Client: My target is the manganese transport regulator from Bacillales: MVISANKEKYLIEIYSNQDNEGYTRVSDLAKSLQVSVPSVSKMAKKLKDEELIEFQRYKMIKLTEKGEEVCKHLLENRHVLVQFLRYIGVDEDKVENEVKSIENTFSRDVIHLIDRFLKNTSME

My starting antibody Fv is: VH: QVQLVQSGAEVKKPGASVKVSCKASGYTSTKLIIEWVRQAPRQGLEWMGEISMDKGTTRLNQKFKDRVTMTRDTSTSTVYMELSSLRSEDTAVYYCARRAPGIDTYYWGQGTLVTVSS VL: DIVMTQTPLSLSVTPGQPASISCRSSQSLRDKYGLSSLYWYLHKPGQPPQLLIYEALLRESGVPDRFSGSGSGTDFTLKISRVEAEDVGVYYCMQRLQTPYTFGGGTKVEIK

The predicted pose of the binder on its target:
């Protein structure tokens, strides 16, 4: 199947919790995601098998170049959708849940068209 | 092309007020947020506040809260920043910049030099 | 207020060589969407500031791909893979997580 919302959640959290050398501790990730360390280790093995991370020592994670590119793409798409939902008047307290509901549904082409729409409307 | 055109340079005495205008041309949308940023000589950038074009609501930096007023005229797509009780420290180039709600793309005015001297 | 600290204060770079600018915030800039509200601007002489990087990571339309942003939370980096003469100016980081929005002190980049 395609990249799941749960895998996306992990990739963004790994990127968000990187130290200055690009490493993320499994324990910090578990705390941030509010899940158990074994759950983090299980998902990390899946992400490593997909070549999205390097699992250095069993408590340290680093995104690969492929993993970084996937993560930046996901964050870019999320940013477009957040801007879109705000533009159409979705209440700020609902935007997060709505974005998470739809961010894996739209194709890359649709996200691009939404972005183009927003930029054209801003310029009128 | 979208442009923000600011009013011209001003020379003011301490204690006076200055009102700088910023006109958004190239469109007539009222879904804009206009921000004001200044830079004093040999200093960094400082955010002063923002105004929503369609709602007229403002968020102001507390440093300037009692001295800065922001207003807008939706019919001309123009915002105004008025700074009162001017001090020599207020000598700076004042920039307006715009973004739409939820959009982080910035467009900047050309800047307005305000000189405060006795 | 969120304090933004930039290093170095200035860089003198040989054309074609990389440059790296650091920015640190006094508190986390991470929002609920997983993005960090950190922005990089270039202020070239005689021009208004120009947005380069938004949300710490994302390159503004029209900005060359030699510019990249990284980091999250409190520690951020702007990298220029190969500095060109047109990159001269003062670089600022800015947080937009909470008002008042605040800038770093700036990093002047020069060609030597």
């Amino acid at each position: 199947m395609v990249i799941s919302a749960n895998k996306e959640k992990y990739l963004i959290e790994i990127y968000s919790n990187q130290d200055n050398e690009g490493y993320t501790r499994v324990s910090d990730l578990a705390k941030s995601l509010q899940v158990s360390v074994p759950s983090v280790s299980k998902m990390a093995k899946k992400l490593k098998d997909e070549e999205l991370i390097e699992f250095q020592r069993y408590k340290m994670i680093k995104l690969t170049e492929k993993g970084e590119e996937v993560c930046k793409h996901l964050l870019e798409n999320r940013h477009v959708l957040v801007q879109f939902l705000r533009y159409i008047g979705v209440d700020e307290d609902k935007v997060e849940n709505e974005v998470k509901s739809i961010e894996n549904t739209f194709s890359r082409d649709v996200i691009h068209l939404i972005d183009r729409f927003l930029k054209n409307t801003s310029m009128e | 092309q979208v442009q923000l055109v600011q009013s011209g340079a001003e020379v003011k005495k301490p204690g006076a007020s200055v009102k700088v205008s910023c006109k958004a041309s190239g469109y007539t949308s009222t879904k804009l947020i206009i921000e004001w940023v200044r830079q004093a000589p040999r200093q960094g950038l400082e955010w002063m506040g923002e105004i929503s074009m369609d709602k007229g609501t403002t968020r102001l930096n507390q440093k300037f809260k009692d001295r800065v007023t922001m207003t807008r005229d939706t019919s001309t797509s123009t915002v105004y920043m008025e700074l009162s009780s001017l001090r020599s420290e207020d000598t700076a180039v004042y920039y307006c910049a715009r973004r739409a709600p939820g959009i982080d793309t910035y467009y900047w005015g050309q800047g307005t030099l305000v000189t405060v001297s006795s | 207020d969120i304090v933004m600290t930039q290093t170095p204060l200035s860089l003198s770079v040989t054309p074609g060589q990389p440059a790296s600018i650091s920015c640190r915030s006094s508190q986390s800039l991470r929002d609920k969407y997983g993005l960090s509200s950190l922005y990089w601007y270039l202020h070239k002489p005689g021009q208004p500031p120009q947005l380069l990087i938004y949300e710490a990571l994302l390159r503004e339309s029209g900005v060359p791909d030699r510019f990249s942003g990284s980091g999250s939370g409190t520690d951020f980096t702007l990298k220029i893979s190969r500095v060109e003469a047109e990159d001269v100016g003062v670089y600022y980081c800015m947080q937009r997580l909470q008002t008042p929005y605040t800038f770093g002190g700036g990093t002047k980049v020069e060609i030597k």

Where does it sit?

Consultant: On a mostly helical surface that mixes charged and hydrophobic side chains. Every structure and binding outcome here is computed, with nothing measured in a lab. Numbering is sequential along each chain, and residues without a heavy-chain or light-chain label are the target's.

Client: Light-chain L35 rests against L75 and H79, while light-chain S61 grazes K119. Is binding preserved in the light-chain L35I/S61F variant?

Consultant: No, it's predicted to fall sharply. No reliable pose emerges, so contacts can't tell us which change is responsible.

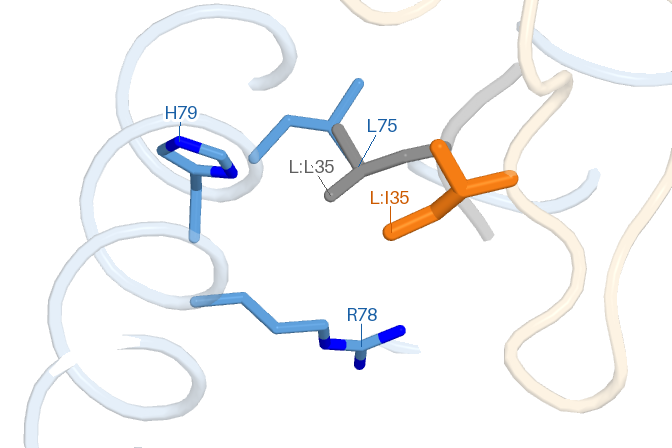
Light-chain L35I is shown near L75, R78 and H79, with the old side chain gray, the new one orange and target residues blue. These views use one predicted model apiece and draw its polar contacts as dashes; the text goes by what most predictions agree on, which may be fewer bonds.

Client: Light-chain L57 touches Y15. Can I order light-chain L57F without worrying about losing binding?

Consultant: Yes, predicted binding improves greatly, making this the running best. The phenylalanine keeps Y15 and adds K72 and L75. Its broad ring probably covers nonpolar surface that leucine misses.

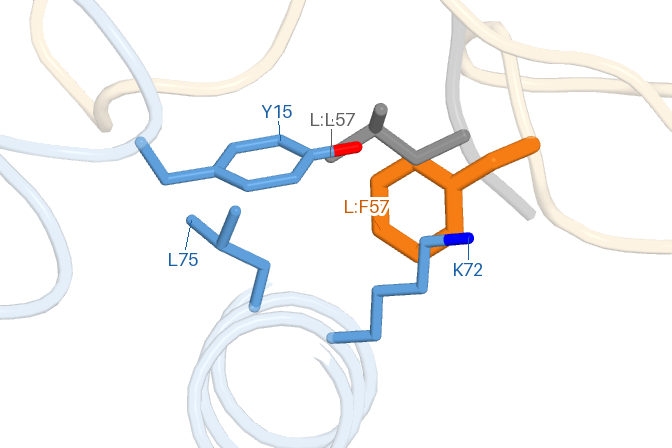
Light-chain L57F is shown with the target's Y15, K72 and L75.

Client: Heavy-chain I103 contacts L118 and S122. Light-chain Y33 lies against R78, V82, V95 and E96, hydrogen-bonding to R78 and E96. Does heavy-chain I103F with light-chain Y33K bind more tightly or more loosely than the running best?

Consultant: Far more loosely, by prediction, with no dependable pose. Replacing a ring with a positive charge near R78 could be costly, but this pair alone can't establish that.

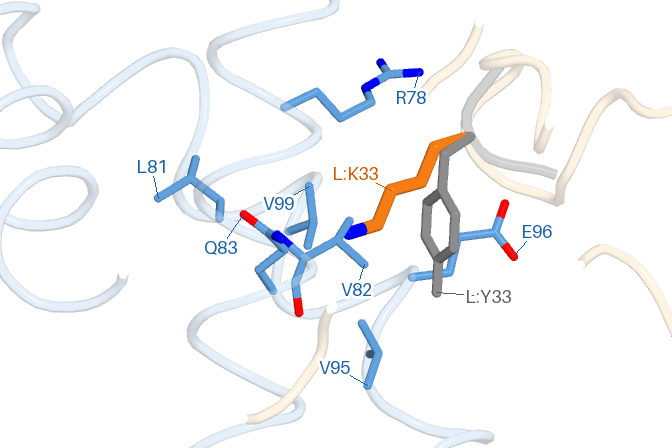
Light-chain Y33K is laid onto the earlier design's pose, near the target's R78, V82, V95 and E96.

Client: Heavy-chain R98 hydrogen-bonds to the backbone of S122 and E124, and light-chain L58 touches E76. Would heavy-chain R98K with light-chain L58R hurt binding?

Consultant: Yes, it's predicted to hurt badly. The lysine keeps only the S122 bond. The new arginine retains E76 and bonds to H79, but sits near positively charged K119. The lost bond, charge repulsion or both may be responsible.

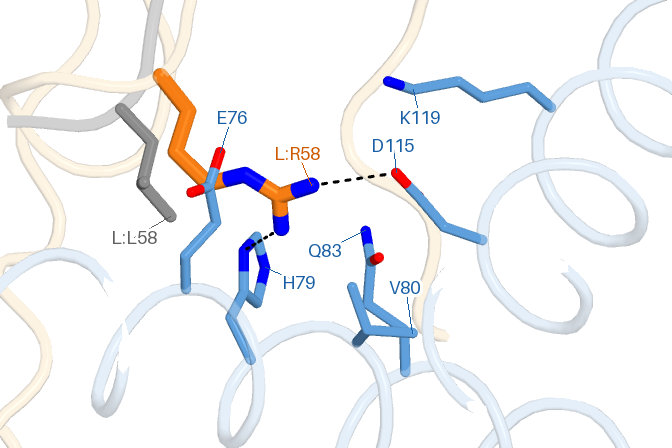
Light-chain L58R is shown with the target's E76, H79 and K119.

Client: Does heavy-chain I103F alone, replacing the isoleucine against L118 and S122, reduce binding?

Consultant: No, predicted binding holds, and the running best stays. The ring adds Y87 and T121, perhaps offset by heavy-chain V2 and heavy-chain Y27 losing E124. This points to light-chain Y33K as the likely problem in the earlier pairing.

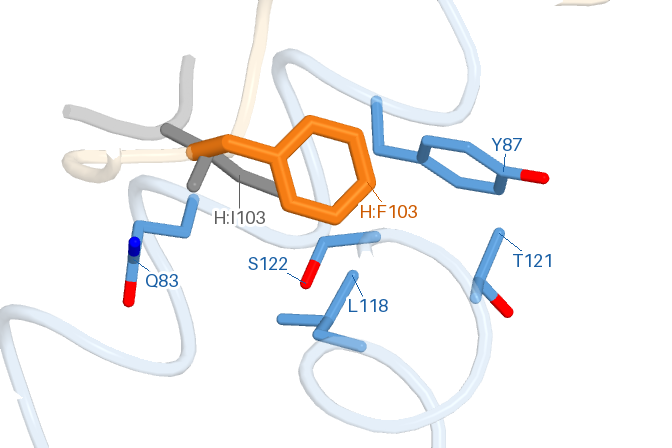
Heavy-chain I103F is shown with the target's Y87, L118, T121 and S122.

Client: Light-chain Y54, in the framework, meets H79, and light-chain F57 covers Y15, K72 and L75. Will the target be bound less tightly after light-chain Y54T/F57M?

Consultant: Yes, less tightly in the prediction. Threonine hardly reaches H79, and methionine loses Y15. Both changes remove a ring, so thinner packing is a plausible cause, though their effects can't be separated.

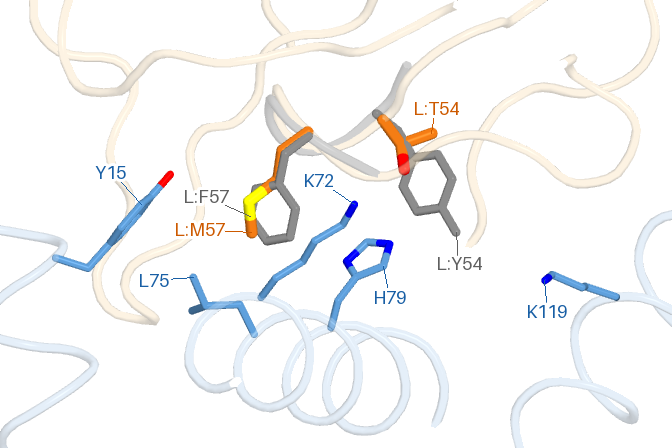
Light-chain Y54T/F57M is shown with the target's Y15, K72, L75 and H79.

Client: Heavy-chain Y27 touches E124, and light-chain S61 just brushes K119. Is binding preserved with heavy-chain Y27F and light-chain S61L?

Consultant: Yes, predicted binding is essentially preserved, and the running best stands. Neither new residue makes a lasting target contact, suggesting both positions are peripheral.

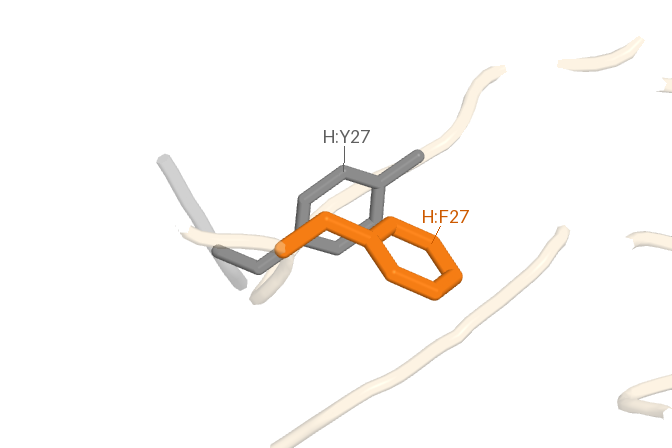
Heavy-chain Y27F is shown with the old binder laid onto the new pose and no target residue close enough to draw.

Client: Heavy-chain P101 skims Q83, R86 and Y87, while heavy-chain I103 meets L118 and S122. Can I order heavy-chain P101S/I103L without risking binding?

Consultant: No, expected binding drops steeply. Serine skims the same residues, while leucine keeps L118 but loses S122. Removing proline may loosen CDR-H3, or leucine's different branching may fit poorly.

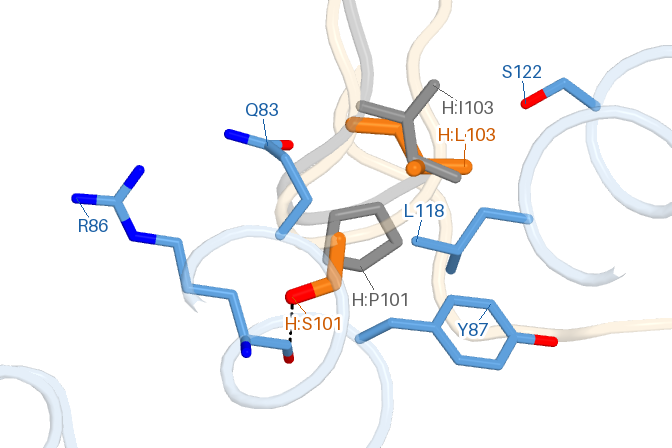
Heavy-chain P101S/I103L is shown with the target's Q83, R86, Y87, L118 and S122.

Client: Heavy-chain A100 touches Y87, and heavy-chain I103 still meets L118 and S122. Does heavy-chain A100R/I103F bind more tightly or more loosely?

Consultant: More tightly, as modelled, so both changes join the running best. Arginine hydrogen-bonds to the T121 backbone, and phenylalanine spans Y87, L118, T121 and S122, although heavy-chain R98 loses its S122 bond. Since the phenylalanine alone is neutral, the long arginine probably supplies the gain, possibly with the ring's help.

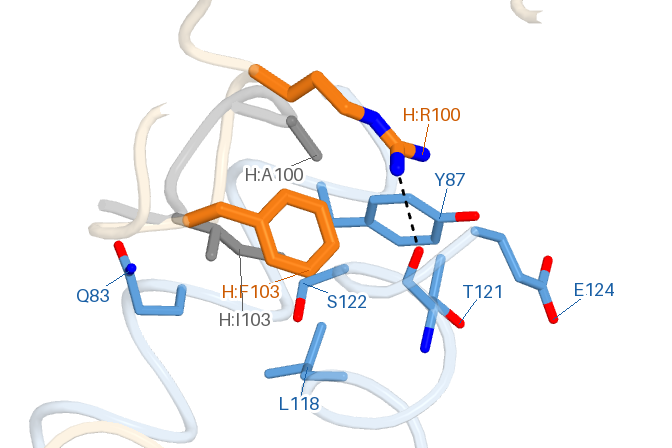
Heavy-chain A100R/I103F is shown with the target's Y87, L118, T121 and S122.

Client: Heavy-chain K31 has no stable contact, while light-chain Y33 lies against R78, V82 and E96. Would heavy-chain K31R with light-chain Y33V hurt binding?

Consultant: Yes, it's predicted to hurt. Arginine gains bonds to the backbone of R86 and Y87, but valine gives up the packing against R78 and the bond to E96. Heavy-chain D104 also loses its bonds to H79 and Q83, so the new contacts may come at the cost of central ones.

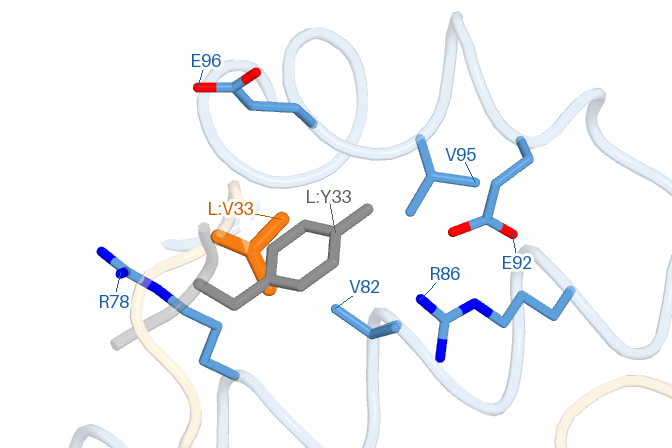
Light-chain Y33V is shown with the target's R78, V82, V95 and E96.

Client: Light-chain G34 scarcely reaches S16 and L75, and light-chain L58 rests on E76 and H79. Does light-chain G34D/L58M reduce binding?

Consultant: No, it increases predicted binding, and both changes enter the running best. Aspartate touches I12 and forms a salt bridge with R78, despite negatively charged E13 nearby. Light-chain R30 now pairs with E13, perhaps easing that repulsion. Methionine keeps leucine's contacts. The salt bridges are a plausible explanation, but neither change is isolated.

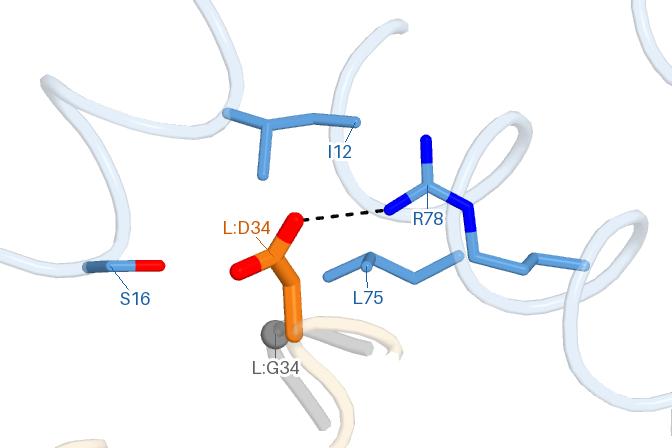
Light-chain G34D is shown with the target's I12, S16, L75 and R78.

Client: Heavy-chain F103 spans Y87, L118, T121 and S122. Will the target be bound less tightly after heavy-chain F103R?

Consultant: No, about equally tightly by prediction, so the running best keeps phenylalanine. Arginine touches only S122, suggesting that the ring's wider packing is dispensable here.

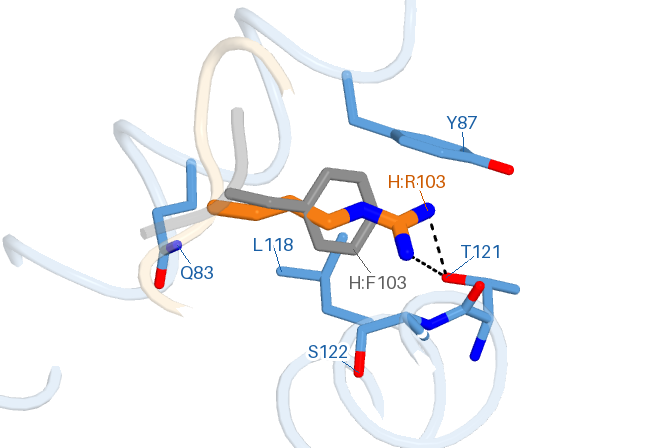
Heavy-chain F103R is shown with the target's Y87, L118, T121 and S122.

Client: Light-chain Y33 now contacts R78, V82, V95 and E96. Is binding preserved with light-chain Y33V alone?

Consultant: Yes, it's predicted to be essentially preserved, and the running best is unchanged. Valine still touches V82 and E96 and bonds to R78 through its own backbone, which may suffice. That casts suspicion on heavy-chain K31R in the earlier pair, though the surrounding design differs.

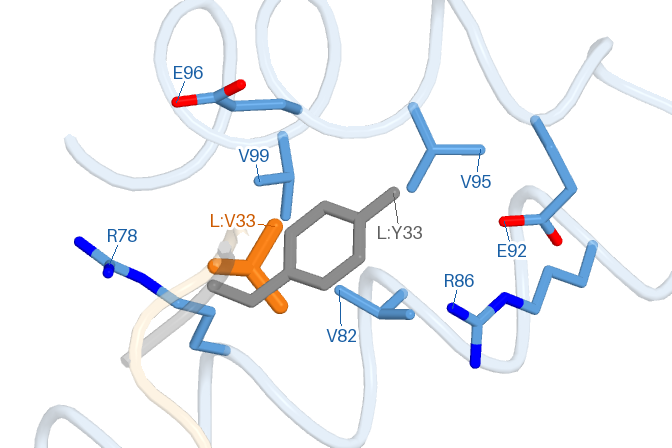
Light-chain Y33V is shown with the target's R78, V82, V95, E96 and V99.

Client: Heavy-chain R100 bonds to the T121 backbone, and light-chain D34 touches I12 and pairs with R78. Can I order heavy-chain R100A with light-chain D34G without losing binding?

Consultant: No, binding is expected to drop. Alanine makes no consistent contact, and glycine offers only a backbone bond to S16. At least one of the removed side chains therefore seems to matter.

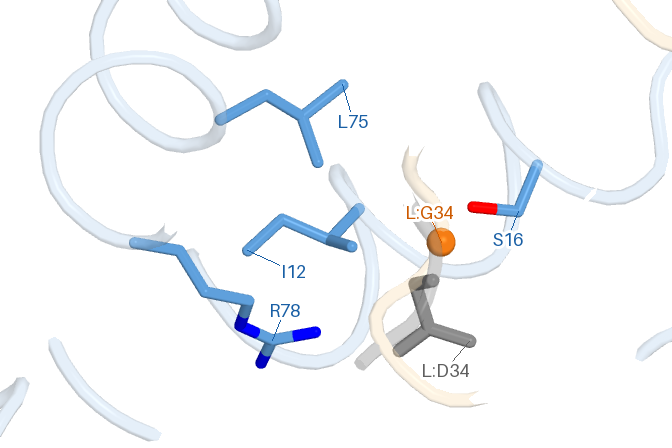
Light-chain D34G is shown with the target's I12, S16, L75 and R78.

Client: Which design is best overall?

Consultant: The one carrying heavy-chain A100R/I103F and light-chain G34D/L57F/L58M. It has a confidently modelled interface and is predicted to bind far better than the start: VH: QVQLVQSGAEVKKPGASVKVSCKASGYTSTKLIIEWVRQAPRQGLEWMGEISMDKGTTRLNQKFKDRVTMTRDTSTSTVYMELSSLRSEDTAVYYCARRRPGFDTYYWGQGTLVTVSS VL: DIVMTQTPLSLSVTPGQPASISCRSSQSLRDKYDLSSLYWYLHKPGQPPQLLIYEAFMRESGVPDRFSGSGSGTDFTLKISRVEAEDVGVYYCMQRLQTPYTFGGGTKVEIK

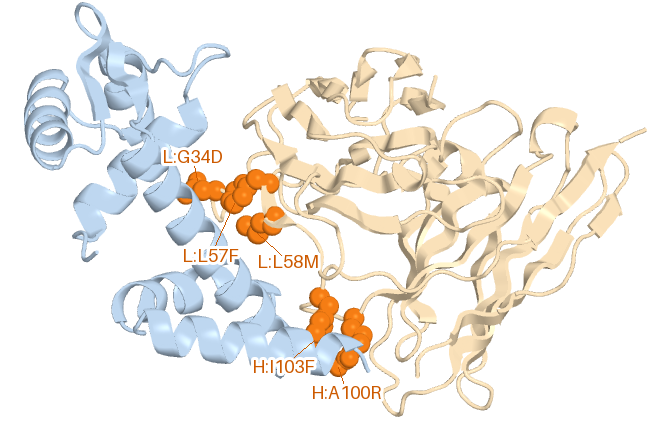
The whole final complex is shown with the target pale blue, the binder pale orange and side chains that differ from the start as orange spheres.

Client: So what does this target want from a binder?

Consultant: Most clearly, the predictions favor an aromatic ring at light-chain 57, against K72 and L75. They also favor arginine at heavy-chain 100, reaching the T121 backbone, and probably aspartate at light-chain 34, pairing with R78. Light-chain 33 accepts tyrosine or valine against V82. Heavy-chain 103 accepts isoleucine, phenylalanine or arginine in the settings tried, so extra contacts there needn't help.

They favor leaving light-chain L35 and light-chain Y54 around H79, and keeping heavy-chain R98 and heavy-chain P101 in CDR-H3. They argue against positive charge at light-chain 33 or light-chain 58, near R78 and K119 respectively, and against arginine at heavy-chain 31. Those cautions all come from paired changes, so the blame on any single position remains an inference.